The target is an amidohydrolase from Planctomycetota.

Target sequence: MLQPVEAVEQIEPLLAHLWMVRTFLKHAEEIQDSLEMLEIPRTLFDVIRATEPALQAGDHARYIHKLRGKMGRLREAREQLASQYSVYSDHTNFQMAARSLTATVVSIEAVLSQCPPPGSPPPQAAPSAD

Starting nanobody (VHH) binder, numbered sequentially along the chain: EVQLVESGGGLVQAGDSLRLSCTASGRTSSIRSVAWFRQAPGKEREFVSVILWGSGRSDYADSVRGRFSISADSAKNTVYLQMNSLKPEDTAVYYCAVREPVSRGRYRDGEGYDHWGQGTQVTVSS

Predicted structure:
Amino acid sequence: MLQPVEAVEQIEPLLAHLWMVRTFLKHAEEIQDSLEMLEIPRTLFDVIRATEPALQAGDHARYIHKLRGKMGRLREAREQLASQYSVYSDHTNFQMAARSLTATVVSIEAVLSQCPPPGSPPPQAAPSAD
Amino acid sequence: EVQLVESGGGLVQAGDSLRLSCTASGRTSSIRSVAWFRQAPGKEREFVSVILWGSGRSDYADSVRGRFSISADSAKNTVYLQMNSLKPEDTAVYYCAVREPVSRGRYRDGEGYDHWGQGTQVTVSS
């Protein structure tokens, strides 16, 4: 089991990757007329912003809770990019953005799977360490 | 799977308003977006409007922009198309269609839609 602080330390670099994908897509000329494609960078931004207050407060458990609440939308954004980018562009930048988003989402899920499930009772009171 | 039922079509006069409904049933958790298309006699099916299920954002064909408004009530699995200032050129069978998350193609193209309703007739007389 990862402690919340350990999970946040591993996830923060992954959110930096999400930010780069978001920035590329937000400004990509090829998708500016596509309502569906522009939902992707909006979703990525929302995921990142959902964790910011908890991060700034040092509340790592809340950070994990907020991120878990966004994973459904994040998976949908990844799936949409992977399945649809080729409709708009065959440029390597789009291929790499889709690959990066997929790898990043997989890595986030792996970290979250090492944390206690949502709503789990507190760990059995381990005797106070001594 | 998803089943779609349109209703609300009819005969109206130019300048009138009409509201179409599209109710989805079945595996509605797979809906990404819902669109309206229309087909006039002797013409190809054309895009009218789309709404994204999650965000509620919408888009319109230029020919209906400003006159038609699409909305959704996700609790009822229903999408509405409010059609104002109707013209004889709006006469067509109107279809609703659903896109799933893995669907390919652009949302303005009918080939990108996975499930279709039976259609409802709208006739606008001069």

Every structure and outcome described here reflects how a structure prediction model sees the interface, not a laboratory measurement.

## Mutant 1: R32F

R32F, in the binder's CDR1, is predicted to favor binding strongly. Arg32 rests against target Gln80, whereas Phe32 lies against Glu36 and Glu76 as well, probably because its flat ring covers the aliphatic stems of these polar side chains. Binder Pro101 also meets target Glu76, and binder Arg106 gains a hydrogen bond to the target backbone at Val87. This mutant becomes the incumbent.

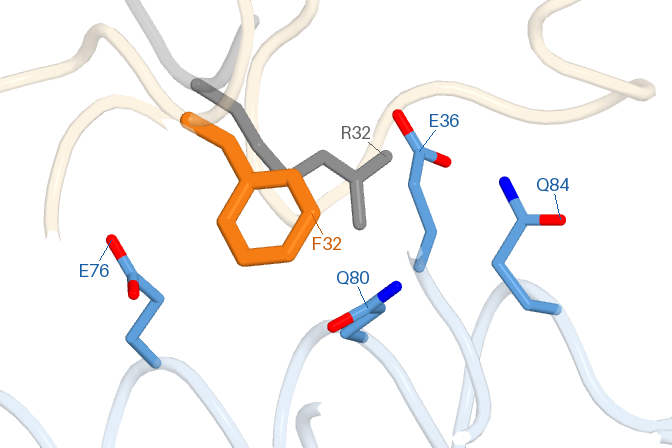
R32F, with the old side chain in gray, the new one in orange, and target Glu36, Glu76, Gln80 and Gln84 in blue. Dashes in these pictures mark polar contacts in a single prediction; a bond that most other predictions lack is treated as absent in the text.

## Mutant 2: S33A

With the incumbent as the baseline, S33A sharply lowers predicted affinity. Ser33 of CDR1 hydrogen-bonds to target Glu36, and with alanine there the binder can no longer be placed reliably. Since only a hydroxyl is removed, that bond appears to be an anchor. Ser33 stays.

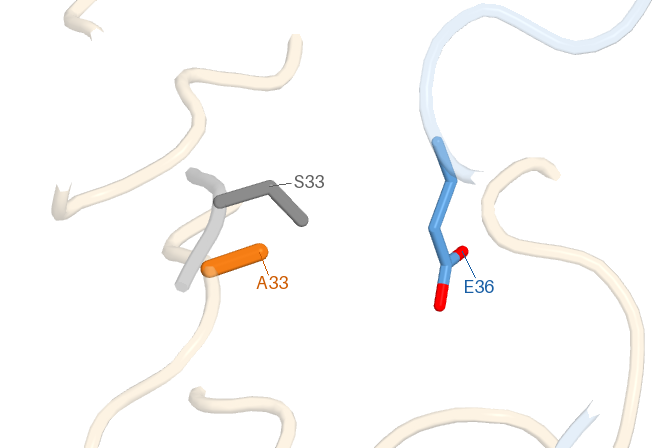
S33A beside target Glu36.

## Mutant 3: F32N+R106I

With F32N+R106I in place, the binder is expected to fall far short of the incumbent. The pair removes the CDR1 ring from target Glu36, Glu76 and Gln80, along with the CDR3 arginine that engages target Val87 and Tyr88. No dependable binding geometry emerges, and neither mutation can be blamed separately. Both are discarded.

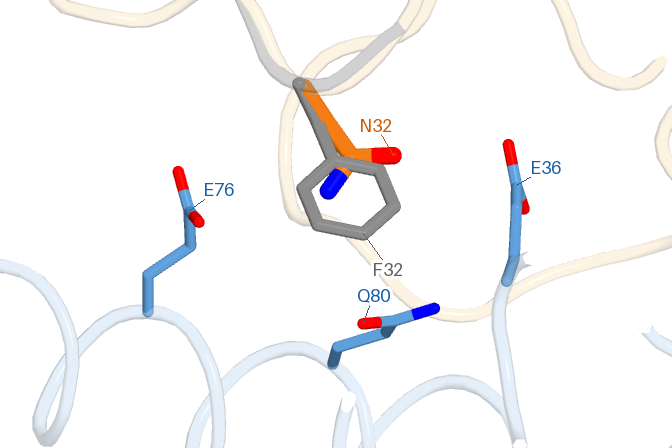
F32N overlaid on the earlier design's pose, with target Glu36, Glu76 and Gln80.

## Mutant 4: G105D

G105D, in CDR3, strongly disfavors modelled binding. Gly105 only grazes target Gln84 and Val87, yet aspartate leaves the complex poorly defined. The loop may need glycine's small size or backbone freedom here, and the glycine is retained.

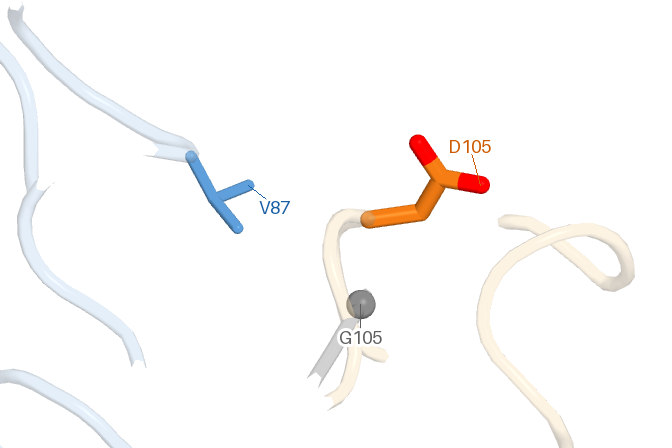
G105D beside target Val87.

## Mutant 5: S33T+R99Y

Relative to the incumbent, S33T+R99Y greatly reduces computed affinity. Both original residues hold target Glu36, Ser33 through a hydrogen bond and Arg99 of CDR3 through packing and a salt bridge. The mutant has no convincing docked arrangement. Threonine's extra methyl, the lost positive charge or both could be responsible, and neither mutation is kept.

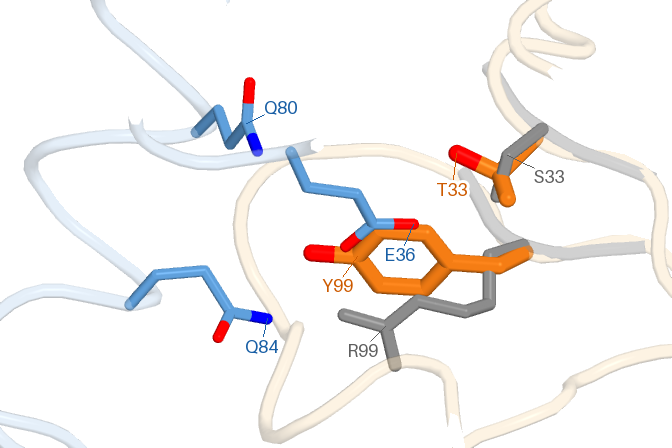
S33T+R99Y overlaid on the earlier design's pose, with target Glu36, Gln80 and Gln84.

## Mutant 6: R106S

Carrying R106S, the binder is predicted to underperform the incumbent by a wide margin. Arg106 lies along target Val87 and Tyr88 and hydrogen-bonds to the Val87 backbone. Serine is presumably too short to do the same, and the binder's placement becomes uncertain. Losing this arginine is thus damaging even with Phe32 intact, so it remains.

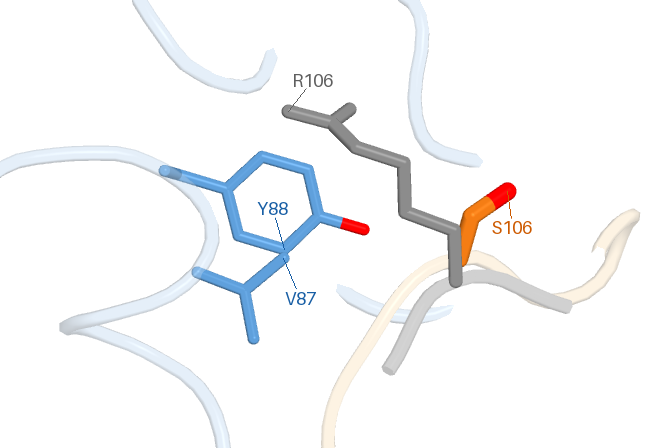
R106S overlaid on the earlier design's pose, with target Val87 and Tyr88.

## Mutant 7: G54R+D109E

G54R+D109E favors binding in the prediction. In CDR2, Gly54 hardly reaches target Arg73, whereas Arg54 packs against it and forms a salt bridge with target Glu76, which may offset the repulsion between the arginines. Binder Pro101 gains a backbone hydrogen bond to target Gln84. CDR3 position 109 makes no lasting contact with either side chain, so Arg54 is the likelier contributor, although no mutant isolates it. Both mutations enter the incumbent.

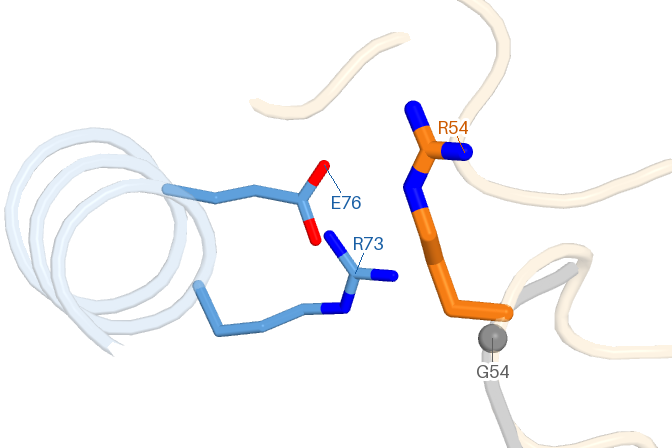
G54R beside target Arg73 and Glu76.

## Mutant 8: V102L

Against the new incumbent, V102L lowers predicted affinity. Val102 of CDR3 brushes target Glu79 and Ser83. Leucine settles against Glu79, and binder Tyr107 gains a hydrogen bond to the target backbone at Asp33. However, binder Phe32 and Pro101 leave target Glu76, and Pro101 loses its bond to target Gln84. The larger side chain seems to displace its neighbors, and it is dropped.

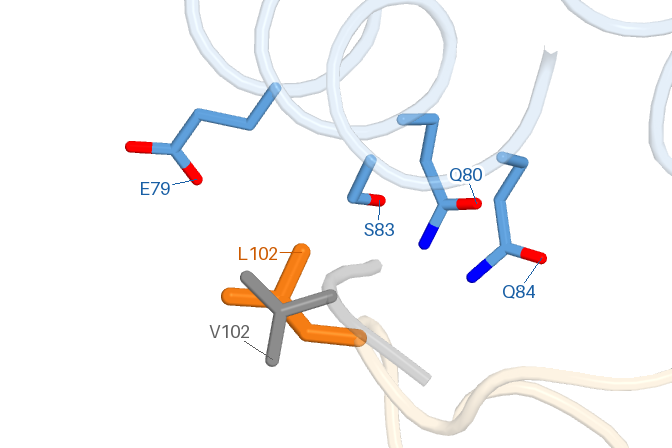
V102L with target Glu79, Gln80, Ser83 and Gln84.

## Mutant 9: S55D

With S55D, the binder is expected to bind much more weakly than the incumbent. Ser55 of CDR2 hydrogen-bonds to target Glu39, and aspartate instead sets a negative charge beside that carboxylate. Repulsion plausibly explains the wider loosening, as binder Phe32, Leu52 and Pro101 lose interactions with target Glu76, Glu36 and Gln84, respectively. Serine is kept.

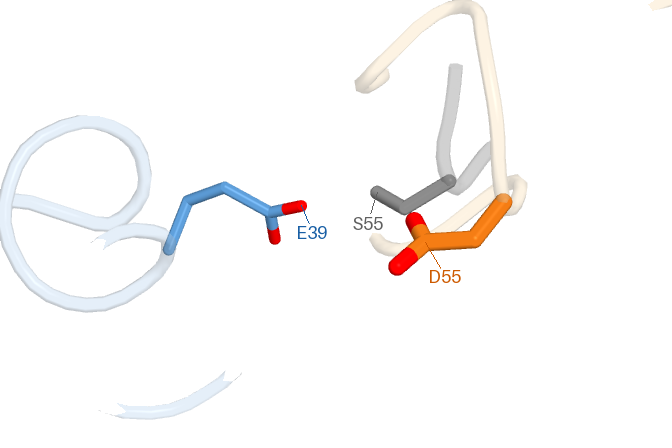
S55D beside target Glu39.

## Mutant 10: V102Y

V102Y is computed to disfavor binding heavily. Tyrosine presses on target Glu79 and Gln80 where valine made only light contact, and binder Tyr107 again bonds to the target's Asp33 backbone. Yet binder Phe32 and Pro101 part from target Glu76, and binder Ser55 loses its bond to target Glu39. As with leucine, bulk apparently costs more than it adds, and Val102 stays.

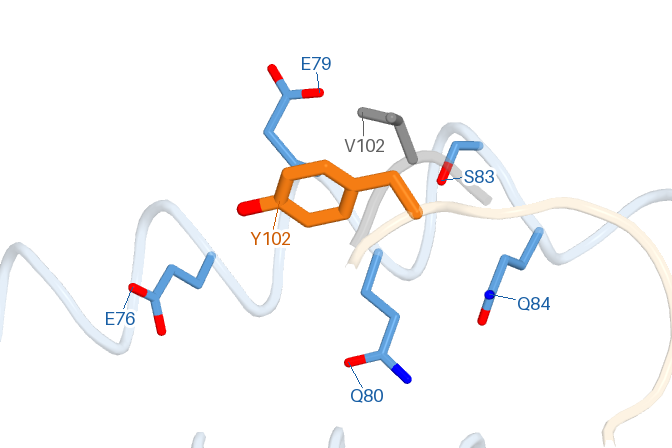
V102Y with target Glu76, Glu79, Gln80, Ser83 and Gln84.

## Mutant 11: S103H

Compared with the incumbent, S103H markedly lowers modelled affinity. Ser103 of CDR3 makes a backbone hydrogen bond to target Gln84. Histidine preserves it, packs against Gln84, and adds hydrogen bonds to target Glu36 and Ser83, while binder Pro101 loses its bond to Gln84. These contacts do not readily explain so large a decline. The mutation is rejected.

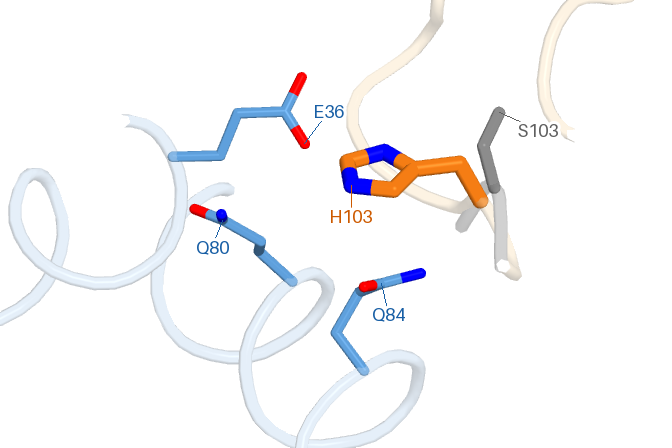
S103H with target Glu36, Gln80 and Gln84.

## Mutant 12: E100S

With E100S in place, the binder is predicted to outbind the incumbent. This CDR3 position only skims target Gln84 before and after, and packing is lost between binder Phe32 and target Glu76 and between binder Arg106 and target Val87. Contacts therefore do not account for the gain, though removing a negative charge near a glutamate-rich surface might. This mutant becomes the incumbent.

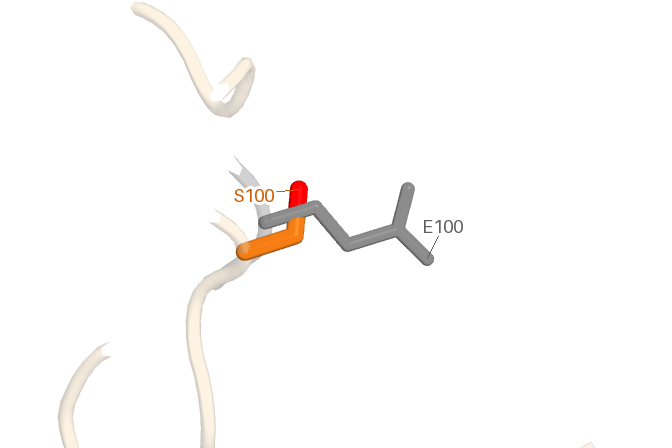
E100S, with no target residue near enough to be drawn.

## Mutant 13: S33Y

S33Y strongly disfavors predicted binding. The hydrogen bond from Ser33 to target Glu36 gives way to a complex with no reliable orientation. Tyrosine carries its hydroxyl much farther from the backbone, so this position seems to need both the hydroxyl and serine's compactness. The incumbent stands.

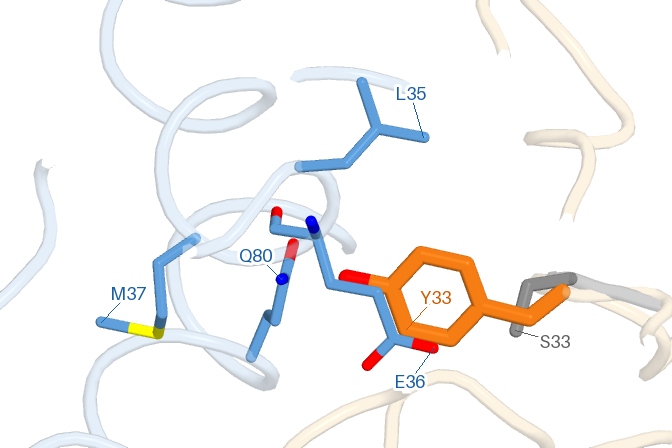
S33Y overlaid on the earlier design's pose, with target Leu35, Glu36, Met37 and Gln80.

## Mutant 14: G105P

Taking the incumbent as the baseline, G105P greatly lowers expected affinity. Gly105 sits at the edge of target Val87 and Tyr88, and with proline the binder finds no well-defined fit. Like aspartate, proline adds volume and restricts the backbone, consistent with a need for glycine. It is not carried forward.

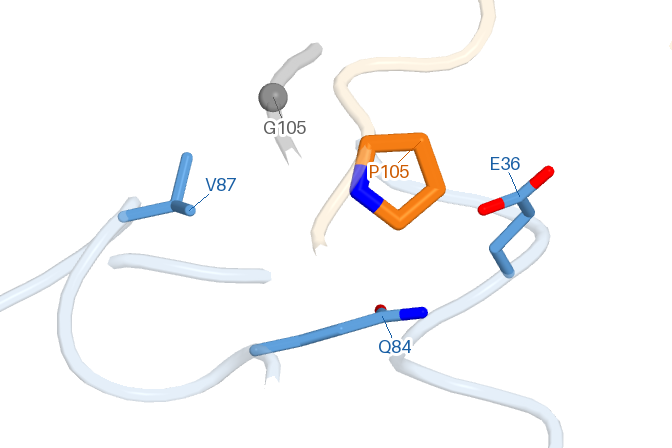
G105P overlaid on the earlier design's pose, with target Glu36, Gln84 and Val87.

## Mutant 15: G105Q+Y107K

Bearing G105Q+Y107K, the binder trails the incumbent badly in computed binding. In CDR3, Gly105 lightly touches target Val87 and Tyr88, while Tyr107 covers target Ser34 and Glu36 and hydrogen-bonds to the Leu35 backbone. Neither replacement holds a steady contact, and the binder docks differently. Losing either the glycine or the ring could be the cause, and both are retained.

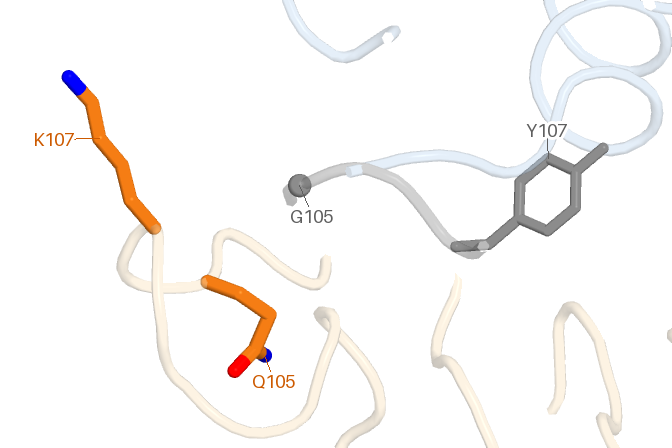
G105Q+Y107K, with the old binder overlaid on the new pose and no target residue near enough to be drawn.

## Mutant 16: S103P

S103P is predicted to disfavor binding severely. The backbone hydrogen bond from Ser103 to target Gln84 disappears and the binder shifts. Binder Arg57 loses its salt bridge to target Glu39, while binder Arg99 and Pro101 stop packing against target Glu36 and Glu76, respectively. Proline's rigidity and missing amide hydrogen probably disturb the loop. Ser103 remains.

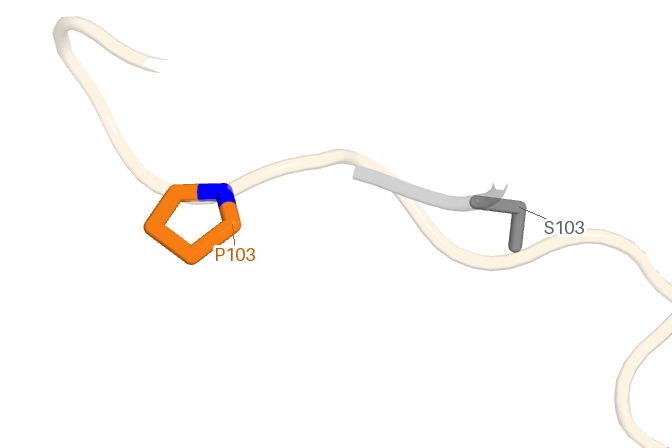
S103P, with the old binder overlaid on the new pose and no target residue within drawing range.

## Mutant 17: F32Y

F32Y keeps predicted affinity at about the incumbent's level. Phe32 now contacts target Glu36, Glu39 and Gln80, whereas Tyr32 contacts Glu36, Glu76 and Gln80 and hydrogen-bonds to the Glu36 backbone. Binder Arg104 gains packing against target Ser83, and a backbone bond to target Gln84 passes from binder Ser103 to Gly105. The shared ring appears to matter more than the hydroxyl, and Phe32 is kept.

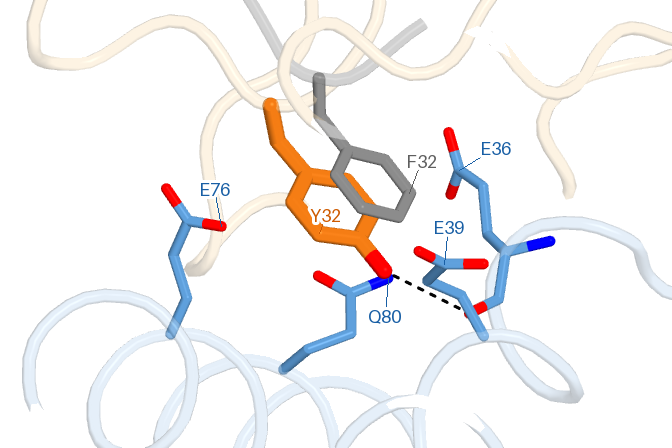
F32Y with target Glu36, Glu39, Glu76 and Gln80.

## The resulting design and the target's preferences

The best design carries R32F+G54R+E100S+D109E. Its interface is modelled with confidence, and it is predicted to bind far better than the starting nanobody.

Final sequence: EVQLVESGGGLVQAGDSLRLSCTASGRTSSIFSVAWFRQAPGKEREFVSVILWRSGRSDYADSVRGRFSISADSAKNTVYLQMNSLKPEDTAVYYCAVRSPVSRGRYREGEGYDHWGQGTQVTVSS

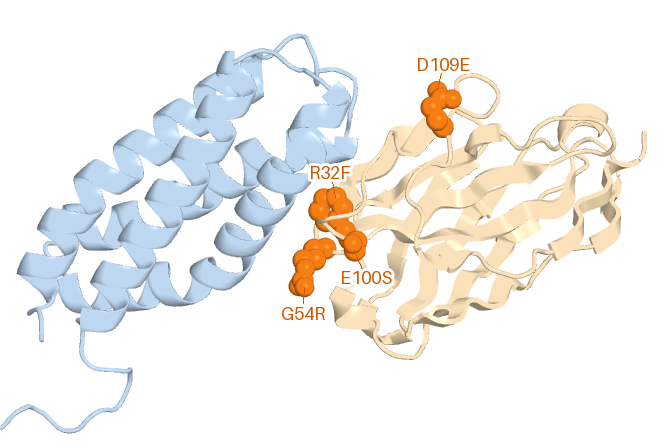
The final complex, with the target in pale blue, the binder in pale orange, and side chains that differ from the start as orange spheres.

The predictions favor a binder that surrounds target Glu36, with an aromatic ring at position 32, serine's compact hydroxyl at 33, and support from Leu52, Arg99 and Tyr107. In CDR2, Arg57 pairs with target Glu39, and neutral serine is preferred to aspartate at 55. Binder Arg54 is favored together with Glu109, although its salt bridge to target Glu76 does not persist in the final model.

In CDR3, the predictions favor serine over glutamate at 100 and a loop that preserves the backbone bonds of Pro101 and Ser103 to target Gln84. Binder Arg104 hydrogen-bonds to target Ser83 and Ser86, and the long side chain of binder Arg106 reaches target Val87 and Tyr88.

The changes to avoid are added bulk at binder position 102, histidine or proline at 103, and replacement of Ser33, Gly105 or Arg106. Across this largely acidic surface, the predictions tend to penalize nearby negative charge, as well as new contacts that come at the expense of established ones.